# Reading the interface between a minibinder and an Arm DNA-binding domain

The starting design is an 82-residue, four-helix minibinder set against an Arm DNA-binding domain-containing protein from Alphaproteobacteria.

Target: MPNYHLTKSKIDRIKATEKEVVYWDEALSGFGLRVKPSGVKSFVIQYRNRQTGRSKRKTLGRYGPTLSLNEAREMARGLLADVLRGADPVAEARSIRQSANMSDLAEQYLSEHA

Starting design: QFSADHQRVLEISYADLEYNLLYLRRRYGPGNPAVERKFRGRREEAAELAREALRRASAGATAEDLADVLGFSLSDYSDDDQ

The two are predicted to dock like this:
Amino acid sequence: MPNYHLTKSKIDRIKATEKEVVYWDEALSGFGLRVKPSGVKSFVIQYRNRQTGRSKRKTLGRYGPTLSLNEAREMARGLLADVLRGADPVAEARSIRQSANMSDLAEQYLSEHA
Amino acid sequence: QFSADHQRVLEISYADLEYNLLYLRRRYGPGNPAVERKFRGRREEAAELAREALRRASAGATAEDLADVLGFSLSDYSDDDQ
């Protein structure tokens, strides 16, 4: 995929296509914007786990009022720096999902909003 | 109908939000007012999106449709079972 100088104005002008596309940020390697055919835009990081060599991709959040480009890039910068030191954010998030409390959190959320 | 697949999508969404909070607290310290204010806003947005996802599930939407509303791709999580 071609690298882009991501800016708020460019992101706001990007239109959905028939297939999911990731626009990789020219300024921060491994950080990008995913645009789904529906038009939903979300930020991702992509990296290789230093121990296994496997490529990993993690969604940082949906672009919108609660998550700006600058906020997402700053988070991505920190996470990608942690990866260089041996961390694996995807594995850390999986551990949260597999904790005994995650099913309880989802159930509590459904009971509050159902 | 709401299914186990729909529940998994919601669990993924909540785990990613919890991960982000834990990361921000680790990076900027627990109790940082700006971090906590931002997190409340993101939790409110997540609740709105989950309500939309539930409405779509009741109307027959698939788990992949729900993931789309919530802003992620299920294919990124196919390795979670390894």

Binder helix 1 lies across target Lys58, Met75, Leu79 and Arg97, while helix 2 runs from the target's Thr66 loop to its Tyr109 and His113. The end of helix 3 and the following loop meet the target's strands, and acidic helix 4 faces several target arginines.

All structures and outcomes here are computer predictions, based on a model's assessment of the interface rather than on measurements. Each round mutates the parent sequence, meaning the best design so far.

## Along helices 1 and 2

Round 1 changes binder glutamate 11 to phenylalanine and alanine 47 to arginine; the originals touch target Met102 and His113, respectively. The resulting complex is predicted to be tighter than with the parent sequence, and both mutations stay. Phe11 reaches target Arg97, Ala100, Met102 and Leu105, while Arg47 adds a salt bridge to target Glu112. Either the broader nonpolar contact or the charge pair could be responsible.

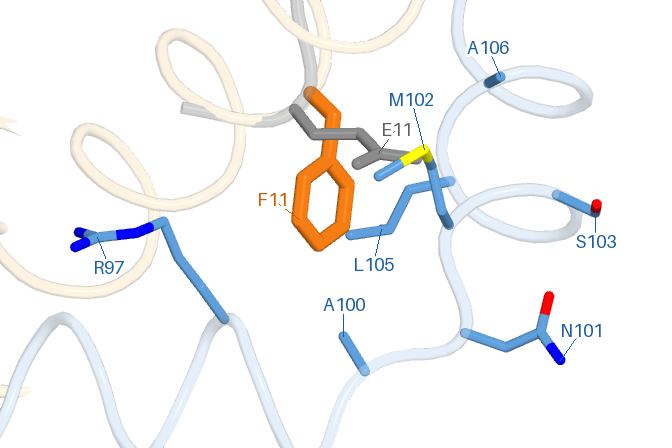
Glutamate 11 to phenylalanine near target Arg97, Met102 and Leu105, with the old side chain gray, the new orange and target residues blue. Dashes in these pictures mark polar contacts in a single prediction; some don't hold up in repeat predictions, and the text doesn't count them.

Round 2 takes arginine 43 to phenylalanine and alanine 46 to serine. The arginine has no lasting target contact, and the alanine grazes target Tyr109. The modeled complex suggests tighter binding, so both carry forward. Ser46 makes a backbone hydrogen bond to that tyrosine, while Phe43 remains unengaged. The contacts explain little, since alanine makes the same bond in the starting design.

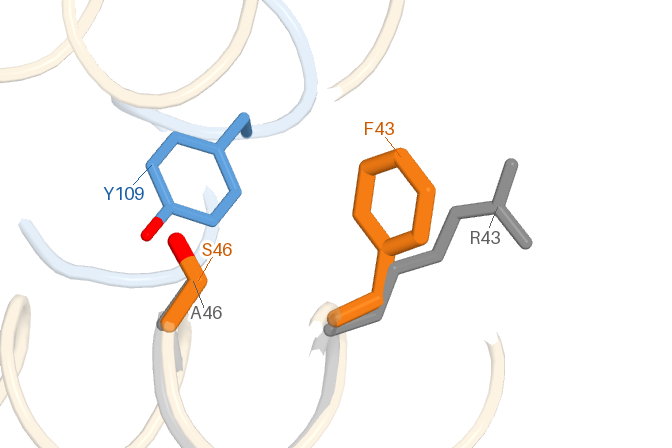
Alanine 46 to serine and arginine 43 to phenylalanine, with target Tyr109.

Round 3 changes arginine 26 to methionine and arginine 42 to lysine. The first pairs with target Glu92; the second bonds to target Leu60's backbone and rests on Thr66 and Leu67. This variant is expected to bind far less avidly and is dropped. Met26 loses contact, Lys42 turns to target Glu71, and the binder shifts. Either arginine may help hold it in place.

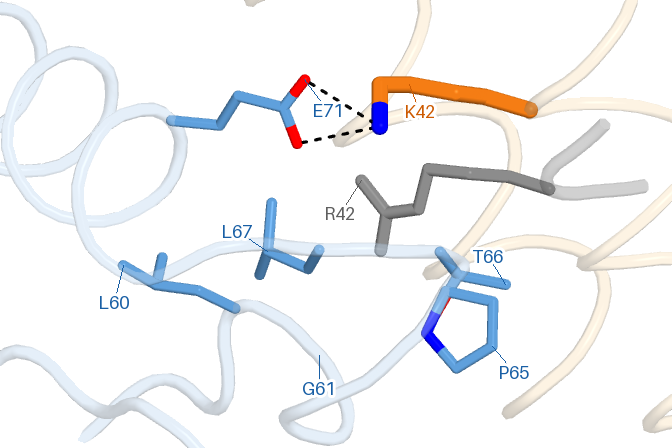
Arginine 42 to lysine near target Leu60, Thr66 and Glu71.

## Toward the binder's two ends

Round 4 changes aspartate 68 to glutamate and tyrosine 77 to glutamine. The aspartate bonds to target Lys36 and Ser38, and the tyrosine lies against target Arg97. The complex is predicted to be much looser, so the parent sequence stands. Glu68 keeps both partners, but Gln77 leaves the arginine and the binder moves. Losing the ring is a plausible cause, though the longer acid may contribute.

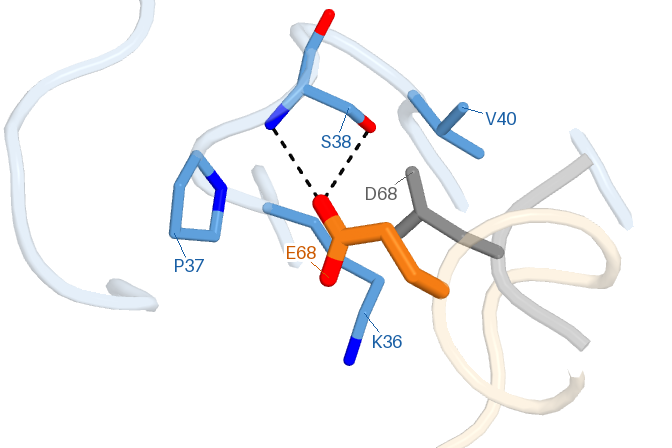
Aspartate 68 to glutamate beside target Lys36 and Ser38.

Round 5 takes aspartate 79 to valine and aspartate 81 to asparagine. Only Asp79 has steady partners, target Arg54 and Arg94. Modeling suggests the pair loosens binding, and neither is kept. Asn81 gains a bond to target Arg57's backbone, but Val79 cannot form a salt bridge, and binder Asp80 loses its bridges to target Arg94 and Arg97. This basic patch probably favors an acidic partner.

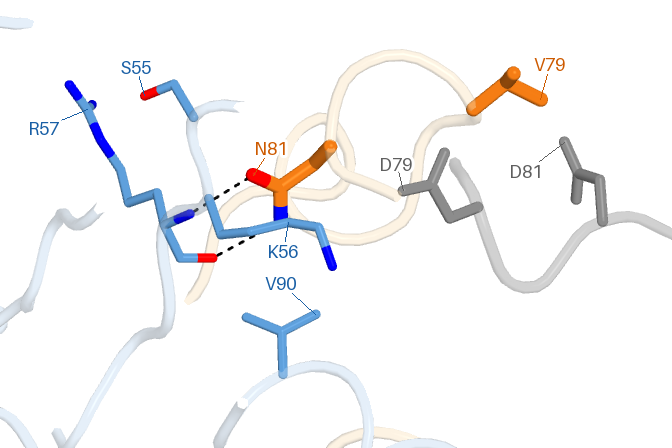
Aspartate 79 to valine and aspartate 81 to asparagine near target Arg57 and Val90, with the old binder overlaid on the new pose.

Round 6 changes phenylalanine 2 to valine and leucine 10 to glutamate. Both originals brush target Leu110, and the leucine also skims target Tyr109. The variant is expected to bind much less avidly and is discarded. Neither new residue holds a contact, and binder Tyr14 and Ala50 leave target Tyr109 as the binder shifts. The original nonpolar groups may support this edge indirectly.

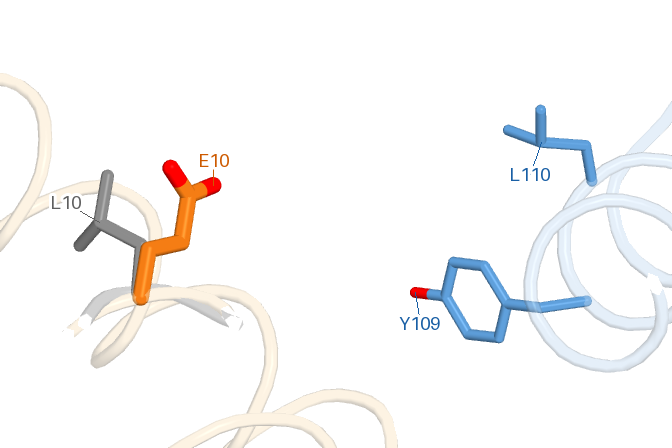
Leucine 10 to glutamate near target Tyr109 and Leu110.

Round 7 changes that lightly touching leucine 10 to isoleucine, along with aspartate 76 to glutamine; the aspartate pairs with target Arg34. The predicted complex is far looser, and the parent sequence remains. The model cannot place this variant reliably, so a lost charge pair and isoleucine's poorer fit to helices are only guesses.

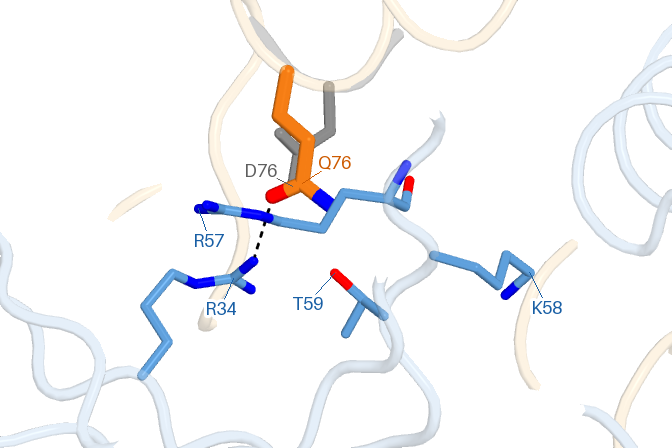
Aspartate 76 to glutamine near target Arg34 and Arg57.

## Around target Lys58 and Met75

Round 8 changes tyrosine 23 to glutamate and aspartate 81 to glutamate. The tyrosine covers target Met75, Gly78 and Leu79, bonding to the backbone of the latter two; the aspartate has no steady partner. The modeled complex suggests much looser binding, so both are rejected. Glu81 stays free, while Glu23 retains only target Leu79 and sits near target Asp82. Lost packing and charge repulsion probably combine.

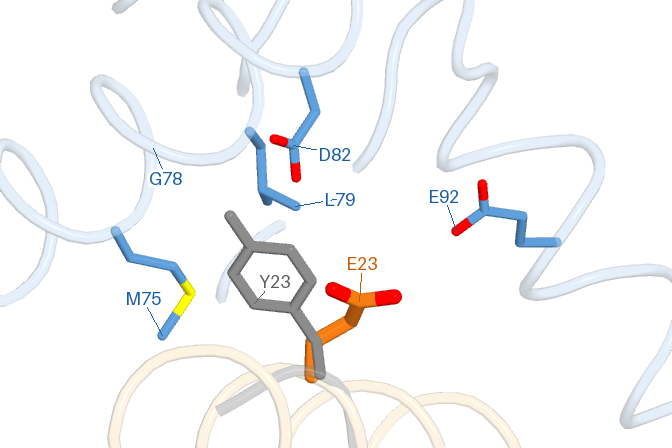
Tyrosine 23 to glutamate near target Met75, Leu79 and Asp82.

Round 9 takes asparagine 20 to leucine and leucine 21 to tyrosine. The asparagine touches target Met75 and bonds to target Leu60's backbone; its neighbor has no stable contact. This variant is predicted to bind more avidly and becomes the parent sequence. Leu20 nestles against both target residues, while Tyr21 stays unengaged. Nonpolar packing may be worth more here than the hydrogen bond, though neither mutation is tested alone.

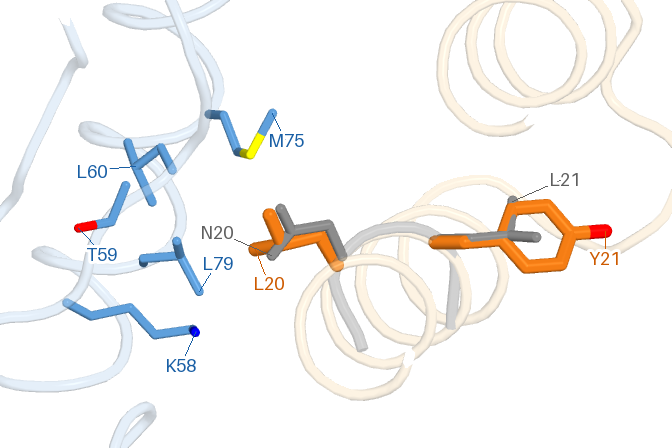
Asparagine 20 to leucine and leucine 21 to tyrosine, with target Leu60 and Met75.

Round 10 changes leucine 22 to arginine and lysine 38 to leucine. The leucine grazes target Ile96; the lysine bonds to target Glu71 and Thr66's backbone. The complex is expected to be tighter, and both carry forward. The new residues touch the target only lightly, while binder Leu24 gains target Met75. With a salt bridge gone, the contacts offer no clear explanation.

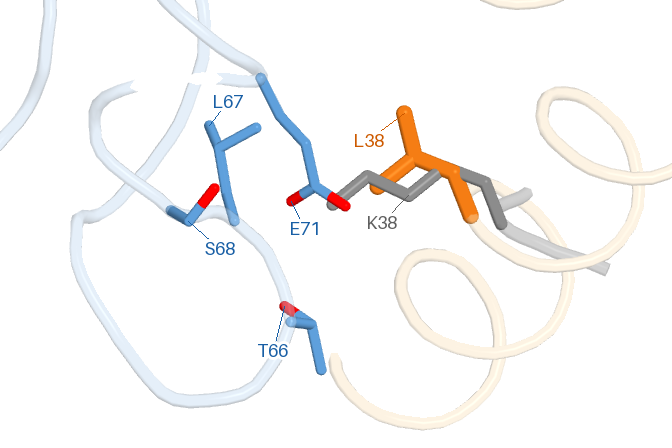
Lysine 38 to leucine near target Thr66, Leu67 and Glu71.

Round 11 changes tyrosine 14 to threonine and tyrosine 19 to phenylalanine. Tyr14 rests on target Leu105 and Tyr109; Tyr19 sits among target Lys58, Pro89, Ala93 and Ile96 and hydrogen-bonds to Glu92. Modeling suggests much looser binding, and neither stays. No dependable arrangement emerges, but losing one ring or the other's hydroxyl could matter.

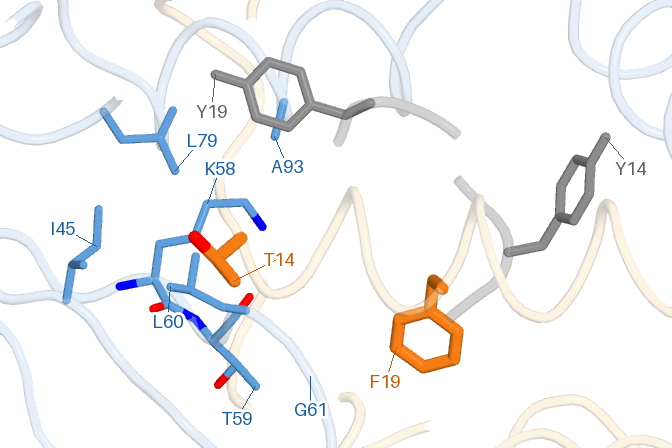
Tyrosine 14 to threonine and tyrosine 19 to phenylalanine, overlaid on the earlier pose with target Lys58, Leu79 and Ala93.

Round 12 takes aspartate 16 to lysine and glycine 41 to asparagine. The aspartate bridges target Lys58 and Arg97, and the glycine skims target Thr66. The variant is predicted to bind far less avidly and is dropped. Asn41 keeps that faint contact, but Lys16 loses both bridges, and binder Asp80 also loses its bridge to target Arg97. Placing positive charge between two positive residues is the probable cost.

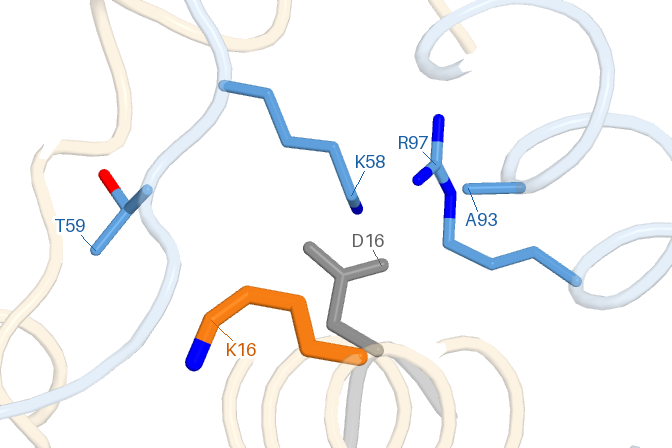
Aspartate 16 to lysine near target Lys58 and Arg97.

Round 13 changes leucine 20 to aspartate and aspartate 80 to threonine. The leucine contacts target Leu60 and Met75; the aspartate bonds to target Arg97 and Gln98. The complex is expected to be looser, so the parent sequence holds. Asp20 pairs with target Lys58 but leaves Leu60, and Thr80 merely brushes target Arg94. The new salt bridge apparently cannot repay the losses.

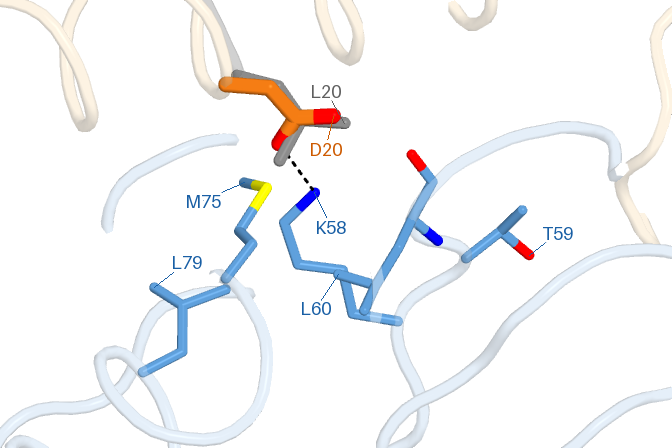
Leucine 20 to aspartate near target Lys58, Leu60 and Met75.

## The target's Tyr109 helix and strands

Round 14 changes arginine 47 to lysine and aspartate 68 to arginine. Arg47 now lies against target Tyr109 and His113, while Asp68 holds target Lys36 and Ser38. The modeled complex suggests far looser binding, and both are discarded. Lys47 makes only glancing contact, Arg68 disengages, and binder Gly71 loses its backbone bonds as the binder shifts. Repulsion from target Lys36 may contribute.

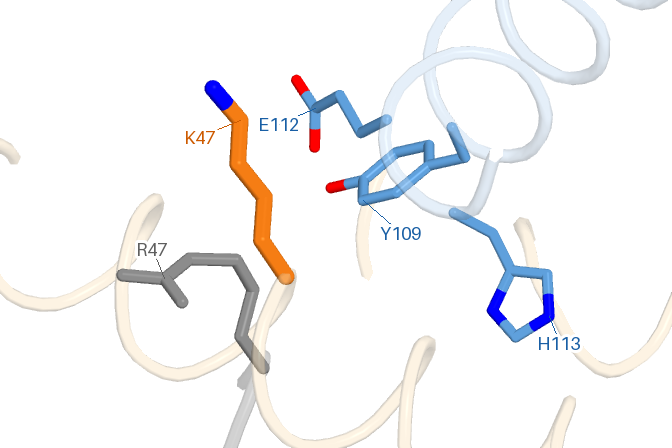
Arginine 47 to lysine near target Tyr109, Glu112 and His113.

Round 15 takes leucine 49 to alanine and phenylalanine 72 to isoleucine. The leucine grazes target Arg62; the phenylalanine rests on target Thr59 and makes a backbone bond to Lys36. This variant is expected to bind much less avidly and is set aside. Its placement is too uncertain to read, though smaller side chains might undermine the loop or fold.

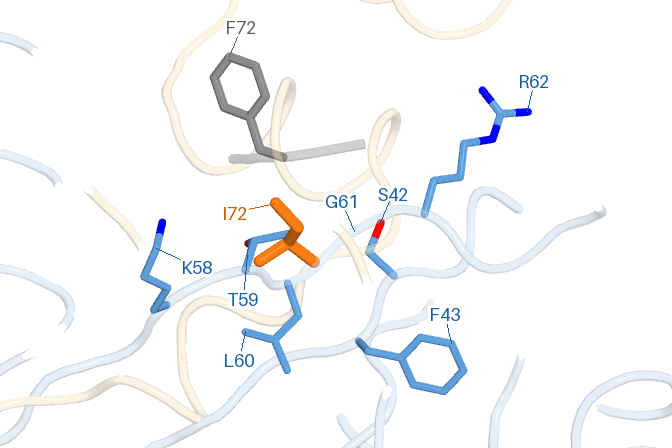
Phenylalanine 72 to isoleucine, overlaid on the earlier pose near target Ser42, Thr59 and Arg62.

Round 16 changes serine 46 to glutamine and arginine 47 to leucine. The serine brushes target Tyr109, while the arginine engages both it and target His113. The complex is predicted to be much looser, so neither is kept. Gln46 still only brushes the tyrosine, and Leu47 leaves it. Together with round 14, this hints that arginine's long, flat-tipped side chain suits these rings.

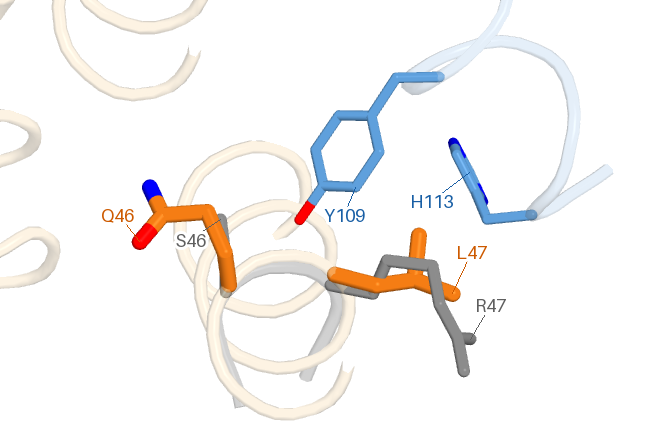
Serine 46 to glutamine and arginine 47 to leucine near target Tyr109 and His113.

## The whole interface

The best design carries the mutations of rounds 1, 2, 9 and 10 and is predicted to bind far better than the start.

Final design: QFSADHQRVLFISYADLEYLYRYLRRRYGPGNPAVERLFRGRFEESRELAREALRRASAGATAEDLADVLGFSLSDYSDDDQ

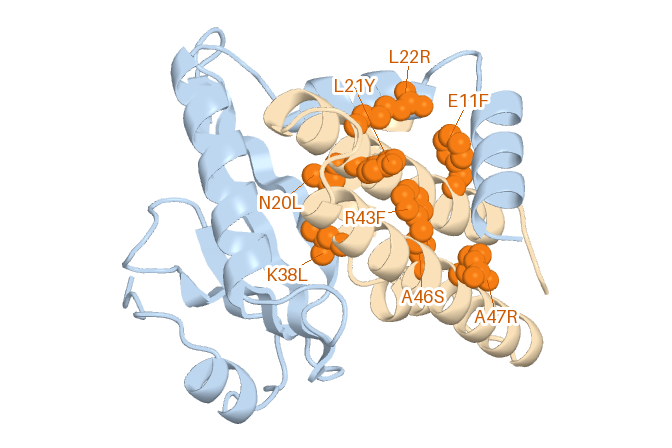
The final complex, with the target pale blue, the binder pale orange and side chains that differ from the start as orange spheres.

Because mutations come in pairs, preferences at single positions are inferences. On binder helix 1, the predictions favor aromatic rings at 11, 14, 19 and 23, leucine at 20 against target Leu60 and Met75, and an acid at 16 between target Lys58 and Arg97. On helix 2, they favor arginine at 42 and 47, facing target Thr66 and Tyr109, respectively.

Farther along the binder, they favor rings at 72 and 77 and aspartates at 68, 76, 79 and 80 to complement the target's lysines and arginines. They disfavor removing those rings or acids, putting positive charge at 16 or 68, or placing an acid at 20 or 23. Even mild-looking swaps, such as arginine to lysine, deserve caution at these contacts.